# Building a helical minibinder against a protein-tyrosine-phosphatase

The target was a protein-tyrosine-phosphatase from the PVC group of bacteria, and this was the stretch modelled: MKPQPKQILFVCTGNTCRSPMAEYILRARLGPDPAWQVASAGVAAAKGFPASATAIQVCNELNVDLRPHRSQPVSRELLAASRWIIAMTAGHRDHLVQLYPPTAPRIRLLKSFGFSEGFGDIPDPIGGAVEVYRTVRNQIESALSDLILFLMEQDGRRESGKEHKQ
The binder was a 68-residue minibinder, which started as: MSLLEELLKAMEEHDNPNEIMRLLYLAVRRGELTVEEARRLARIAREAYKYGDREEAVRRAREIIESR

The two are predicted to dock like this:
Amino acid sequence: MKPQPKQILFVCTGNTCRSPMAEYILRARLGPDPAWQVASAGVAAAKGFPASATAIQVCNELNVDLRPHRSQPVSRELLAASRWIIAMTAGHRDHLVQLYPPTAPRIRLLKSFGFSEGFGDIPDPIGGAVEVYRTVRNQIESALSDLILFLMEQDGRRESGKEHKQ
Amino acid sequence: MSLLEELLKAMEEHDNPNEIMRLLYLAVRRGELTVEEARRLARIAREAYKYGDREEAVRRAREIIESR
Repeated sequence: MKPQPKQILFVCTGNTCRSPMAEYILRARLGPDPAWQVASAGVAAAKGFPASATAIQVCNELNVDLRPHRSQPVSRELLAASRWIIAMTAGHRDHLVQLYPPTAPRIRLLKSFGFSEGFGDIPDPIGGAVEVYRTVRNQIESALSDLILFLMEQDGRRESGKEHKQ
Repeated sequence: MSLLEELLKAMEEHDNPNEIMRLLYLAVRRGELTVEEARRLARIAREAYKYGDREEAVRRAREIIESR
């Protein structure tokens, strides 16, 4: 039986702003041959809602199309399927640990992957002007660059026995 | 054109940061870059995208690639 791709799960509150932006930007940066599947969910999300219009707008500026996104709640099944669970804030992390304690070793904050000082939360843009959404998107984008470098180190394909014939 | 040549071209054009990161990821997977080299190149690309000095970014990236 073939091994399944490893999954990265982004978690925020409603799964209509921060975590869908992270999901779609990362998927675009990994490209069409992903060692990783990407998903997102919310700790207080209803199922089936699109990303906010402003989140869609600011991601379109990066040529990342959020329109296909539909919100979903965090579930035991999503968590069990996920190699890494990436929380937008310490509050989201703490909430997940409280509700699903065995997942704690696999939870990381999105801003924790950098080598620079200044770890922190990704702020909630809800209620803000479009420029607040752009600032949040830029923070997500920057943190995702560091996450990708972390995934490169976790991905054994760099050192795999696969031949160059591909 | 090699992946590293595609990377330098993408950085020169300031095309799309998603494309630059994708090329770096692919180059590491193919063994054409180490993770450390990719991290340095990603930092250069991120700074050029944010501050707009593409010619200097390409020059610095080329030096890293050619010093290997």
Every structure here was computed, and the effect of each mutation was inferred from how favorably a structure prediction model judged the interface; nothing was measured.

1. The first candidate carried N18Q + V35A, one mutation in the binder's helix 2 and one in its helix 3. Swapping in N18Q + V35A was predicted to leave the protein a weaker binder of the target, so the starting design remained the current lead. Gln18 kept the amide of Asn18 on a longer arm, while Ala35 gave up part of the greasy surface of Val35. Neither version was placed on the target with any confidence, so no contacts could explain the drop, and the two mutations could not be told apart.

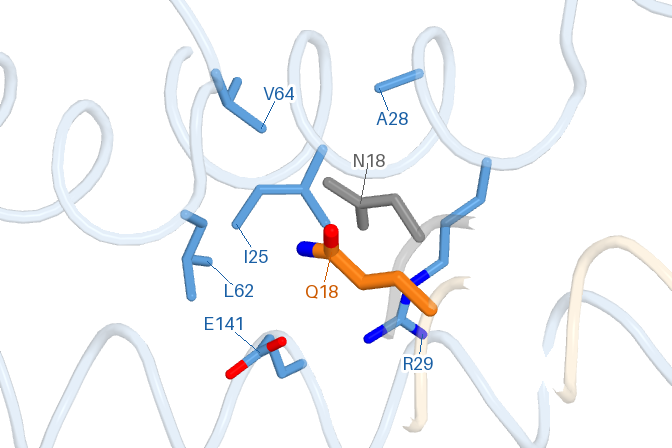
Close-up of N18Q in the binder, with target residues Ile25, Ala28, Arg29, Leu62, Val64 and Glu141 drawn; the old side chain is gray, the new one orange and the target blue. Throughout, dashed lines are the polar contacts of just the one model drawn; a bond that most other predictions lack is treated as absent in the text.

2. Next came R22L, in the middle of the binder's helix 2. Introducing R22L was predicted to lower binding to the target, and the starting design stayed in the lead. The mutation replaced a long, positively charged side chain with a shorter, purely greasy one. Perhaps the charge or the reach of Arg22 was useful here, but with no dependable pose for either version, that was only a guess.

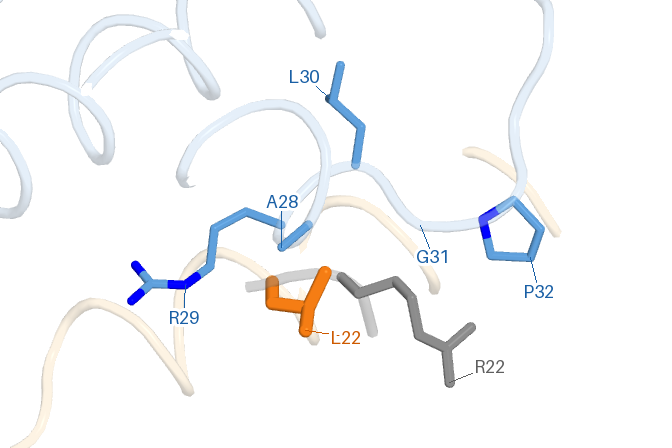
Close-up of R22L in the binder, with target residues Ala28, Arg29, Leu30, Gly31 and Pro32 drawn.

3. The third candidate was R39D, in the binder's helix 3. When R39D was introduced into the current lead, predicted binding to the target was weakened, and the mutation was dropped. This was a full reversal of charge, from a long positive side chain to a short negative one. A plausible inference was that this helix needed a positive charge facing the target, though the model again offered no reliable contacts to check it against.

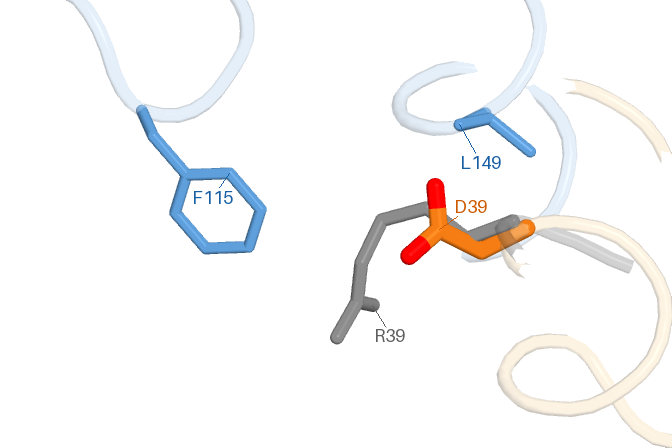
Close-up of R39D in the binder, with target residues Phe115 and Leu149 drawn.

4. Two mutations further along helix 3 came together: A42T + R46Q. Under A42T + R46Q, predicted binding to the target was better, and both were carried forward in a new current lead. There were no trustworthy contacts beforehand. Afterward, the binder's Thr42 rested against the target's Leu149, while Gln46 made only slight contact with the target's Ser142 and Ser145. An uncharged, polar Gln probably suited those two serines well enough, but nothing separated its share of the gain from that of Thr42.

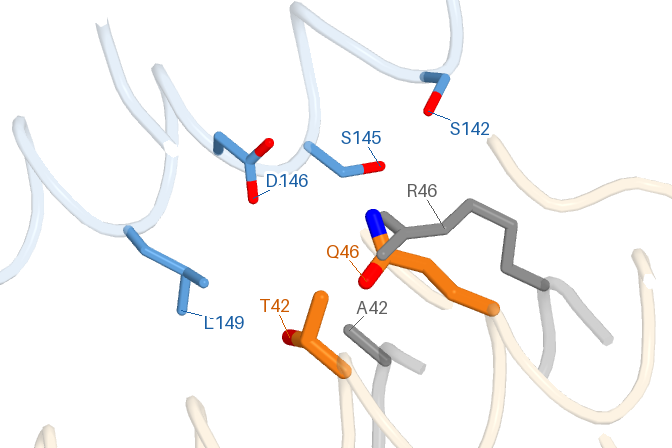
Close-up of R46Q and A42T in the binder, with target residues Ser142, Ser145, Asp146 and Leu149 drawn.

5. R40Q followed, also in the binder's helix 3. Against the target, the R40Q variant was predicted to perform on par with the current lead, which was kept unchanged. The mutation removed a positive charge, yet neither Arg40 nor Gln40 held a lasting contact with the target. The likely reason for the flat result was simply that this side chain took no part in the interface.

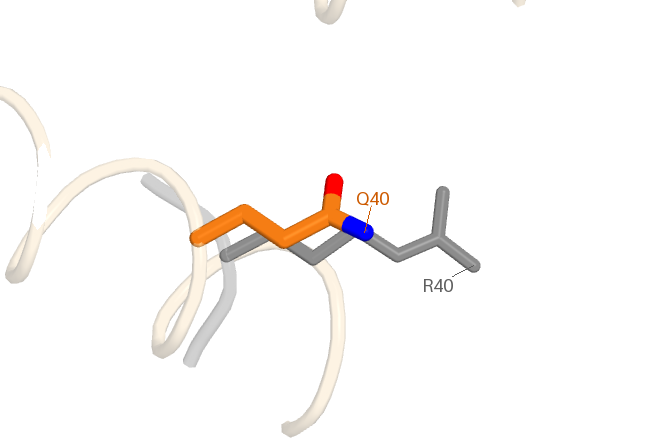
Close-up of R40Q in the binder, where no target residue is close enough to be drawn.

6. Near the end of helix 3, the next mutation was Y49I. Swapping in Y49I was predicted to leave the protein an equally good binder of the target, and the lead kept its tyrosine. Tyr49 had only grazed the target's Glu141, and Ile49 made no lasting contact at all. Elsewhere, the binder's Arg22 no longer packed against the target's Gly31, and Tyr25 lost a hydrogen bond to the target's Asp155. Those losses would suggest a penalty, so the contacts did not fully account for the tie.

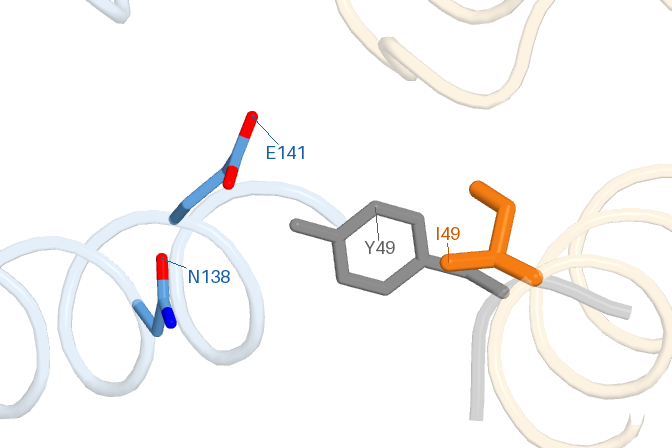
Close-up of Y49I in the binder, with target residues Asn138 and Glu141 drawn.

7. P17M sat at the start of the binder's helix 2. Introducing P17M was predicted to raise binding to the target by a large margin, and it became part of the current lead. Pro17 had lightly touched the target's Arg29 and Glu141; Met17 kept those touches and added a light one to Ser145. The longer, flexible side chain probably covered more of the target than the compact proline ring. Even so, the visible change in contacts was small beside the size of the predicted gain.

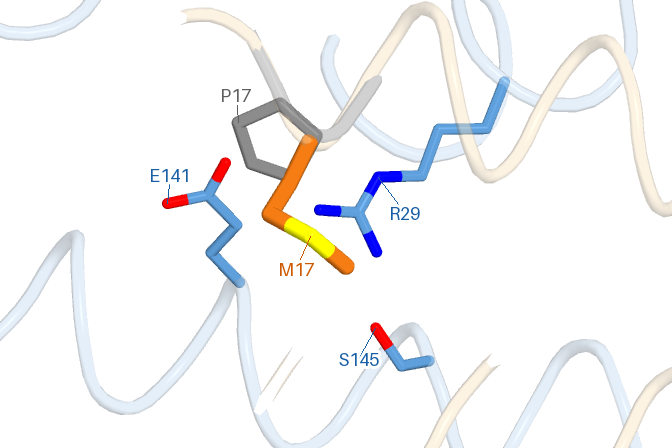
Close-up of P17M in the binder, with target residues Arg29, Glu141 and Ser145 drawn.

8. Just before that helix, in the loop, came H14A. When H14A was introduced into the current lead, predicted binding to the target was improved, and the mutation was carried forward. Neither His14 nor Ala14 held a lasting contact with the target. The change showed up two residues away: the side chain of the binder's Asn16 now formed a hydrogen bond to the backbone of the target's Leu62 and packed against that residue. The smaller alanine may have let the loop settle into this arrangement, though that was an inference.

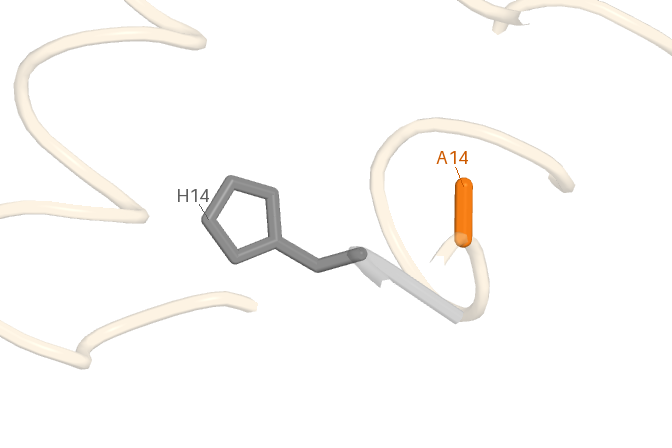
Close-up of H14A, with the old binder laid onto the new pose and no target residue close enough to be drawn.

9. K9R was a mutation in the binder's helix 1. Under K9R, predicted binding to the target was unaffected, and the current lead kept Lys9. Both side chains are long and positively charged, and neither had a lasting contact with the target. A like-for-like exchange away from the interface would be expected to matter little.

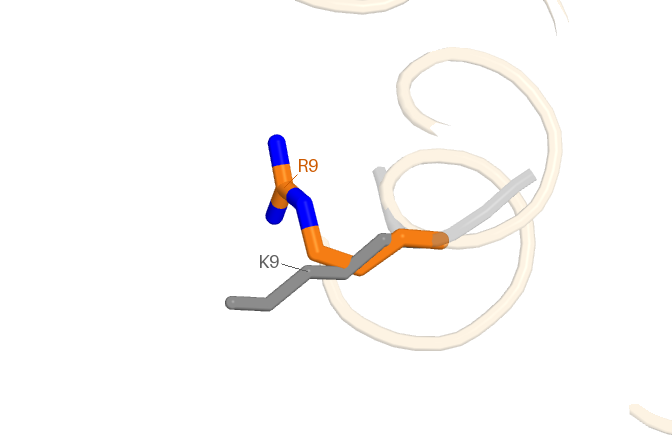
Close-up of K9R in the binder, where no target residue is close enough to be drawn.

10. Back in helix 2, the candidate was V28I, which added a single carbon. Against the target, the V28I variant was predicted to perform far worse than the current lead, so Val28 stayed. Both Val28 and Ile28 packed against the target's Met152. With isoleucine, however, the binder's Ala38 lost its own packing against that same methionine. The likeliest reading was that the space was tight and the bulkier side chain crowded its neighbor.

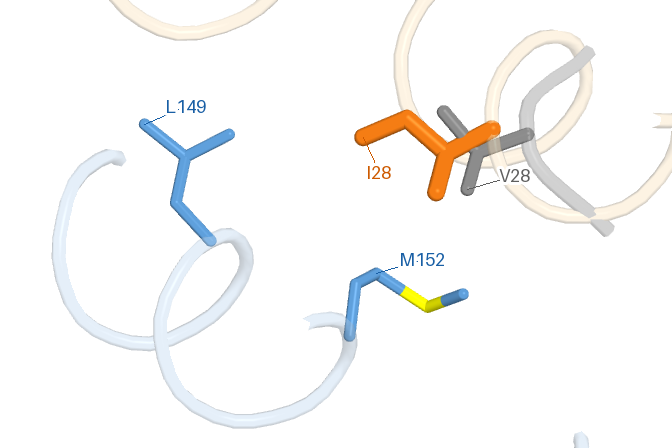
Close-up of V28I in the binder, with target residues Leu149 and Met152 drawn.

11. Two larger aromatic side chains then entered helix 2 together: M21Y + L24W. Swapping in M21Y + L24W was predicted to leave the protein a far weaker binder of the target, and the lead was unchanged. Met21 had packed against the target's Arg29 and Ser145. Tyr21 did the same, reached Ile148 as well, and gained a hydrogen bond to Ser145. Trp24, like Leu24, made only slight contact with Met152. These contacts did not explain the loss; the added bulk may have strained the fit, but neither mutation could be singled out.

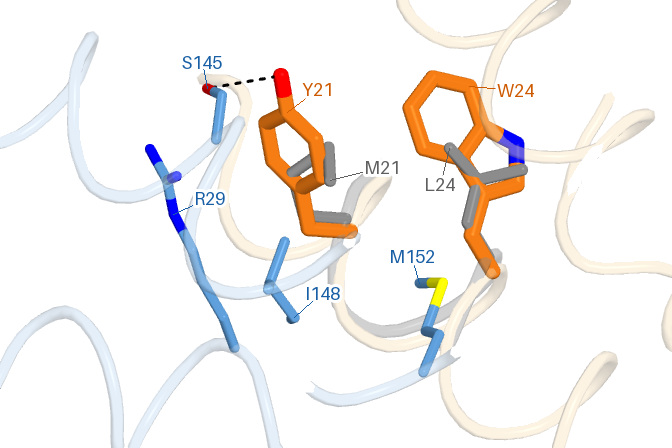
Close-up of M21Y and L24W in the binder, with target residues Arg29, Ser145, Ile148 and Met152 drawn.

12. E6Q returned to the binder's helix 1. Introducing E6Q was predicted to leave binding to the target intact, and the current lead went on with Glu6. Gln6 is close in size to Glu6 but carries no charge. Neither had a lasting contact with the target, so the lost charge probably had nothing nearby to act on.

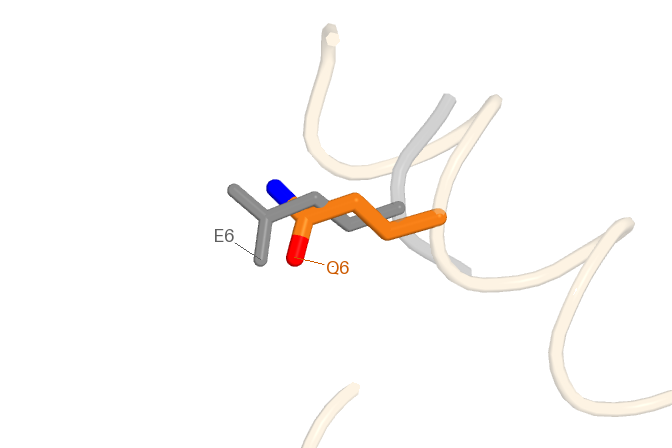
Close-up of E6Q in the binder, where no target residue is close enough to be drawn.

13. Positions 18 and 35 came up again, this time as N18G + V35I. When N18G + V35I was introduced into the current lead, predicted binding to the target was weakened, and neither mutation was kept. Asn18 had packed against the target's Arg29 and hydrogen-bonded to it; Gly18, with no side chain, only brushed Arg29 and Glu141. Ile35 packed against Met152 and Glu153 just as Val35 had. Asn16 also lost its hydrogen bond to Leu62, and Arg22 its packing against Gly31, while the binder's Arg43 picked up contact with Phe115. The missing Asn18 side chain was a likely cause, but the pair was not separated.

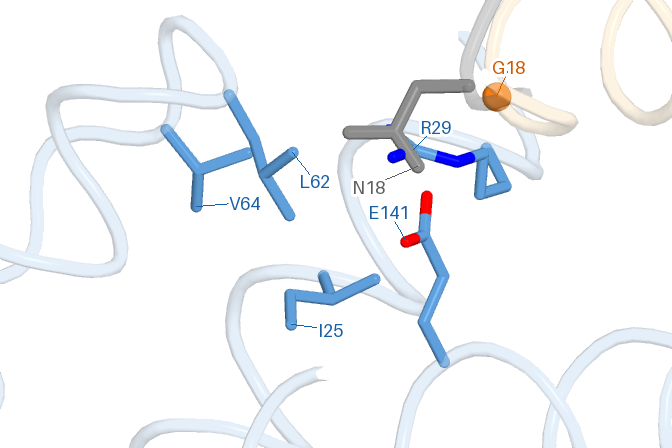
Close-up of N18G in the binder, with target residues Ile25, Arg29, Leu62, Val64 and Glu141 drawn.

14. E37D shortened an acidic side chain in the binder's helix 3. Under E37D, predicted binding to the target was unaffected, and Glu37 stayed in the lead. The negative charge was the same, and neither version had a lasting contact with the target, which probably explains the tie.

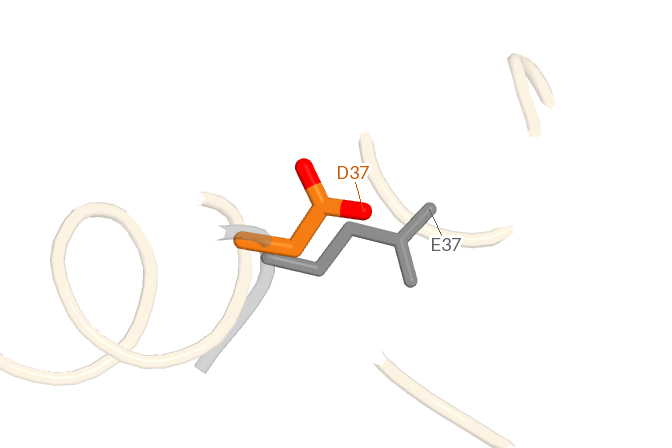
Close-up of E37D in the binder, where no target residue is close enough to be drawn.

15. Also in helix 3, A38L + R43H changed two residues at once. Against the target, the A38L + R43H variant was predicted to perform far worse than the current lead, which stood. Ala38 had packed against the target's Met152; Leu38 did too, and added Leu149. Arg43 had formed a salt bridge with the target's Asp146, and His43 made no lasting contact. Tyr25 lost its hydrogen bond to Asp155, and Val35 its packing against Glu153. Losing a charge pair was a likely part of the cost, though the larger Leu38 may have contributed.

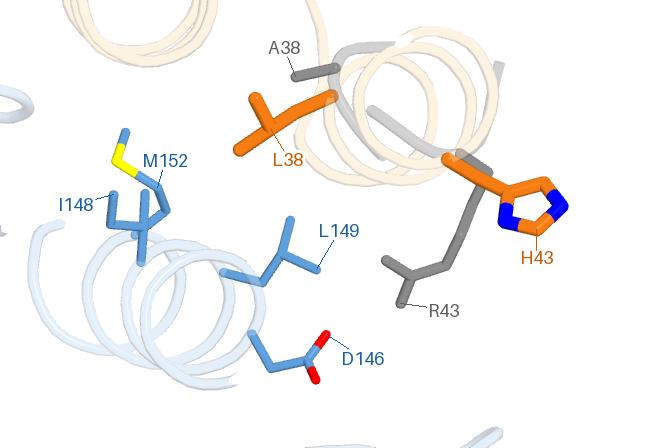
Close-up of A38L and R43H in the binder, with target residues Asp146, Ile148, Leu149 and Met152 drawn.

16. N16F + L24I paired a loop mutation with one in helix 2. Swapping in N16F + L24I was predicted to leave the protein a weaker binder of the target, so neither was adopted. Asn16 had packed against the target's Leu62 and hydrogen-bonded to its backbone. Phe16 packed against Leu62 and Asn63 but could not replace that hydrogen bond, a plausible reason for the drop. Ile24 made the same slight contact with Met152 as Leu24. The two were not tested apart.

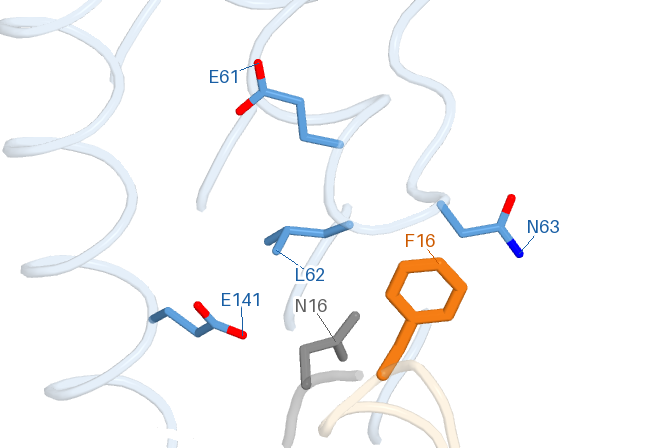
Close-up of N16F in the binder, with target residues Glu61, Leu62, Asn63 and Glu141 drawn.

The best design overall was therefore the lead set by H14A, which also carried P17M and A42T + R46Q. Its predicted binding was far better than that of the starting design, and its modelled interface was a confident one. Its sequence was: MSLLEELLKAMEEADNMNEIMRLLYLAVRRGELTVEEARRLTRIAQEAYKYGDREEAVRRAREIIESR

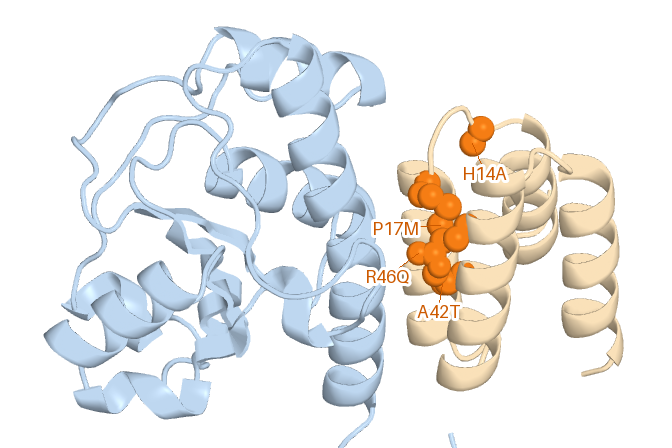
The whole final complex, with the target in pale blue, the binder in pale orange and the side chains that differ from the start shown as orange spheres.

So what did this target want from a binder? The predictions favored a compact, greasy patch from helices 2 and 3, ringed by polar and positively charged side chains. In the patch, Tyr25, Val28, Val35 and Ala38 of the binder gathered around the target's Met152. Val28 should stay small, since one extra carbon was costly. Ala38 and Val35 also looked best left alone, although their replacements were only tried alongside other mutations.

Around the patch, charge mattered. The binder's Arg39 paired with the target's Glu153, and Arg43 with Asp146. Reversing the charge at 39 was unfavorable, and so was the pair that put histidine at 43. Arg22, packed against the target's Arg29 and Gly31, was better than leucine. Tyr25 also hydrogen-bonded to Asp155, and the binder's Arg29 to the backbone of Asp33; neither residue was ever varied.

At the other edge, the predictions favored asparagine at 16 and 18, where it hydrogen-bonded to the target's Leu62 backbone and Arg29, with the caution that every replacement there came in a pair. Methionine was favored at 17 over proline, and alanine at 14 over histidine. Met21 was best not swapped for a large aromatic together with one at 24.

Positions 6, 9, 37 and 40 tolerated the mild changes tried, and 49 accepted isoleucine, so they offered freedom rather than gain. The things to avoid were extra bulk against Met152, lost positive charge opposite the target's acidic residues, and lost hydrogen bonds at the loop and the start of helix 2.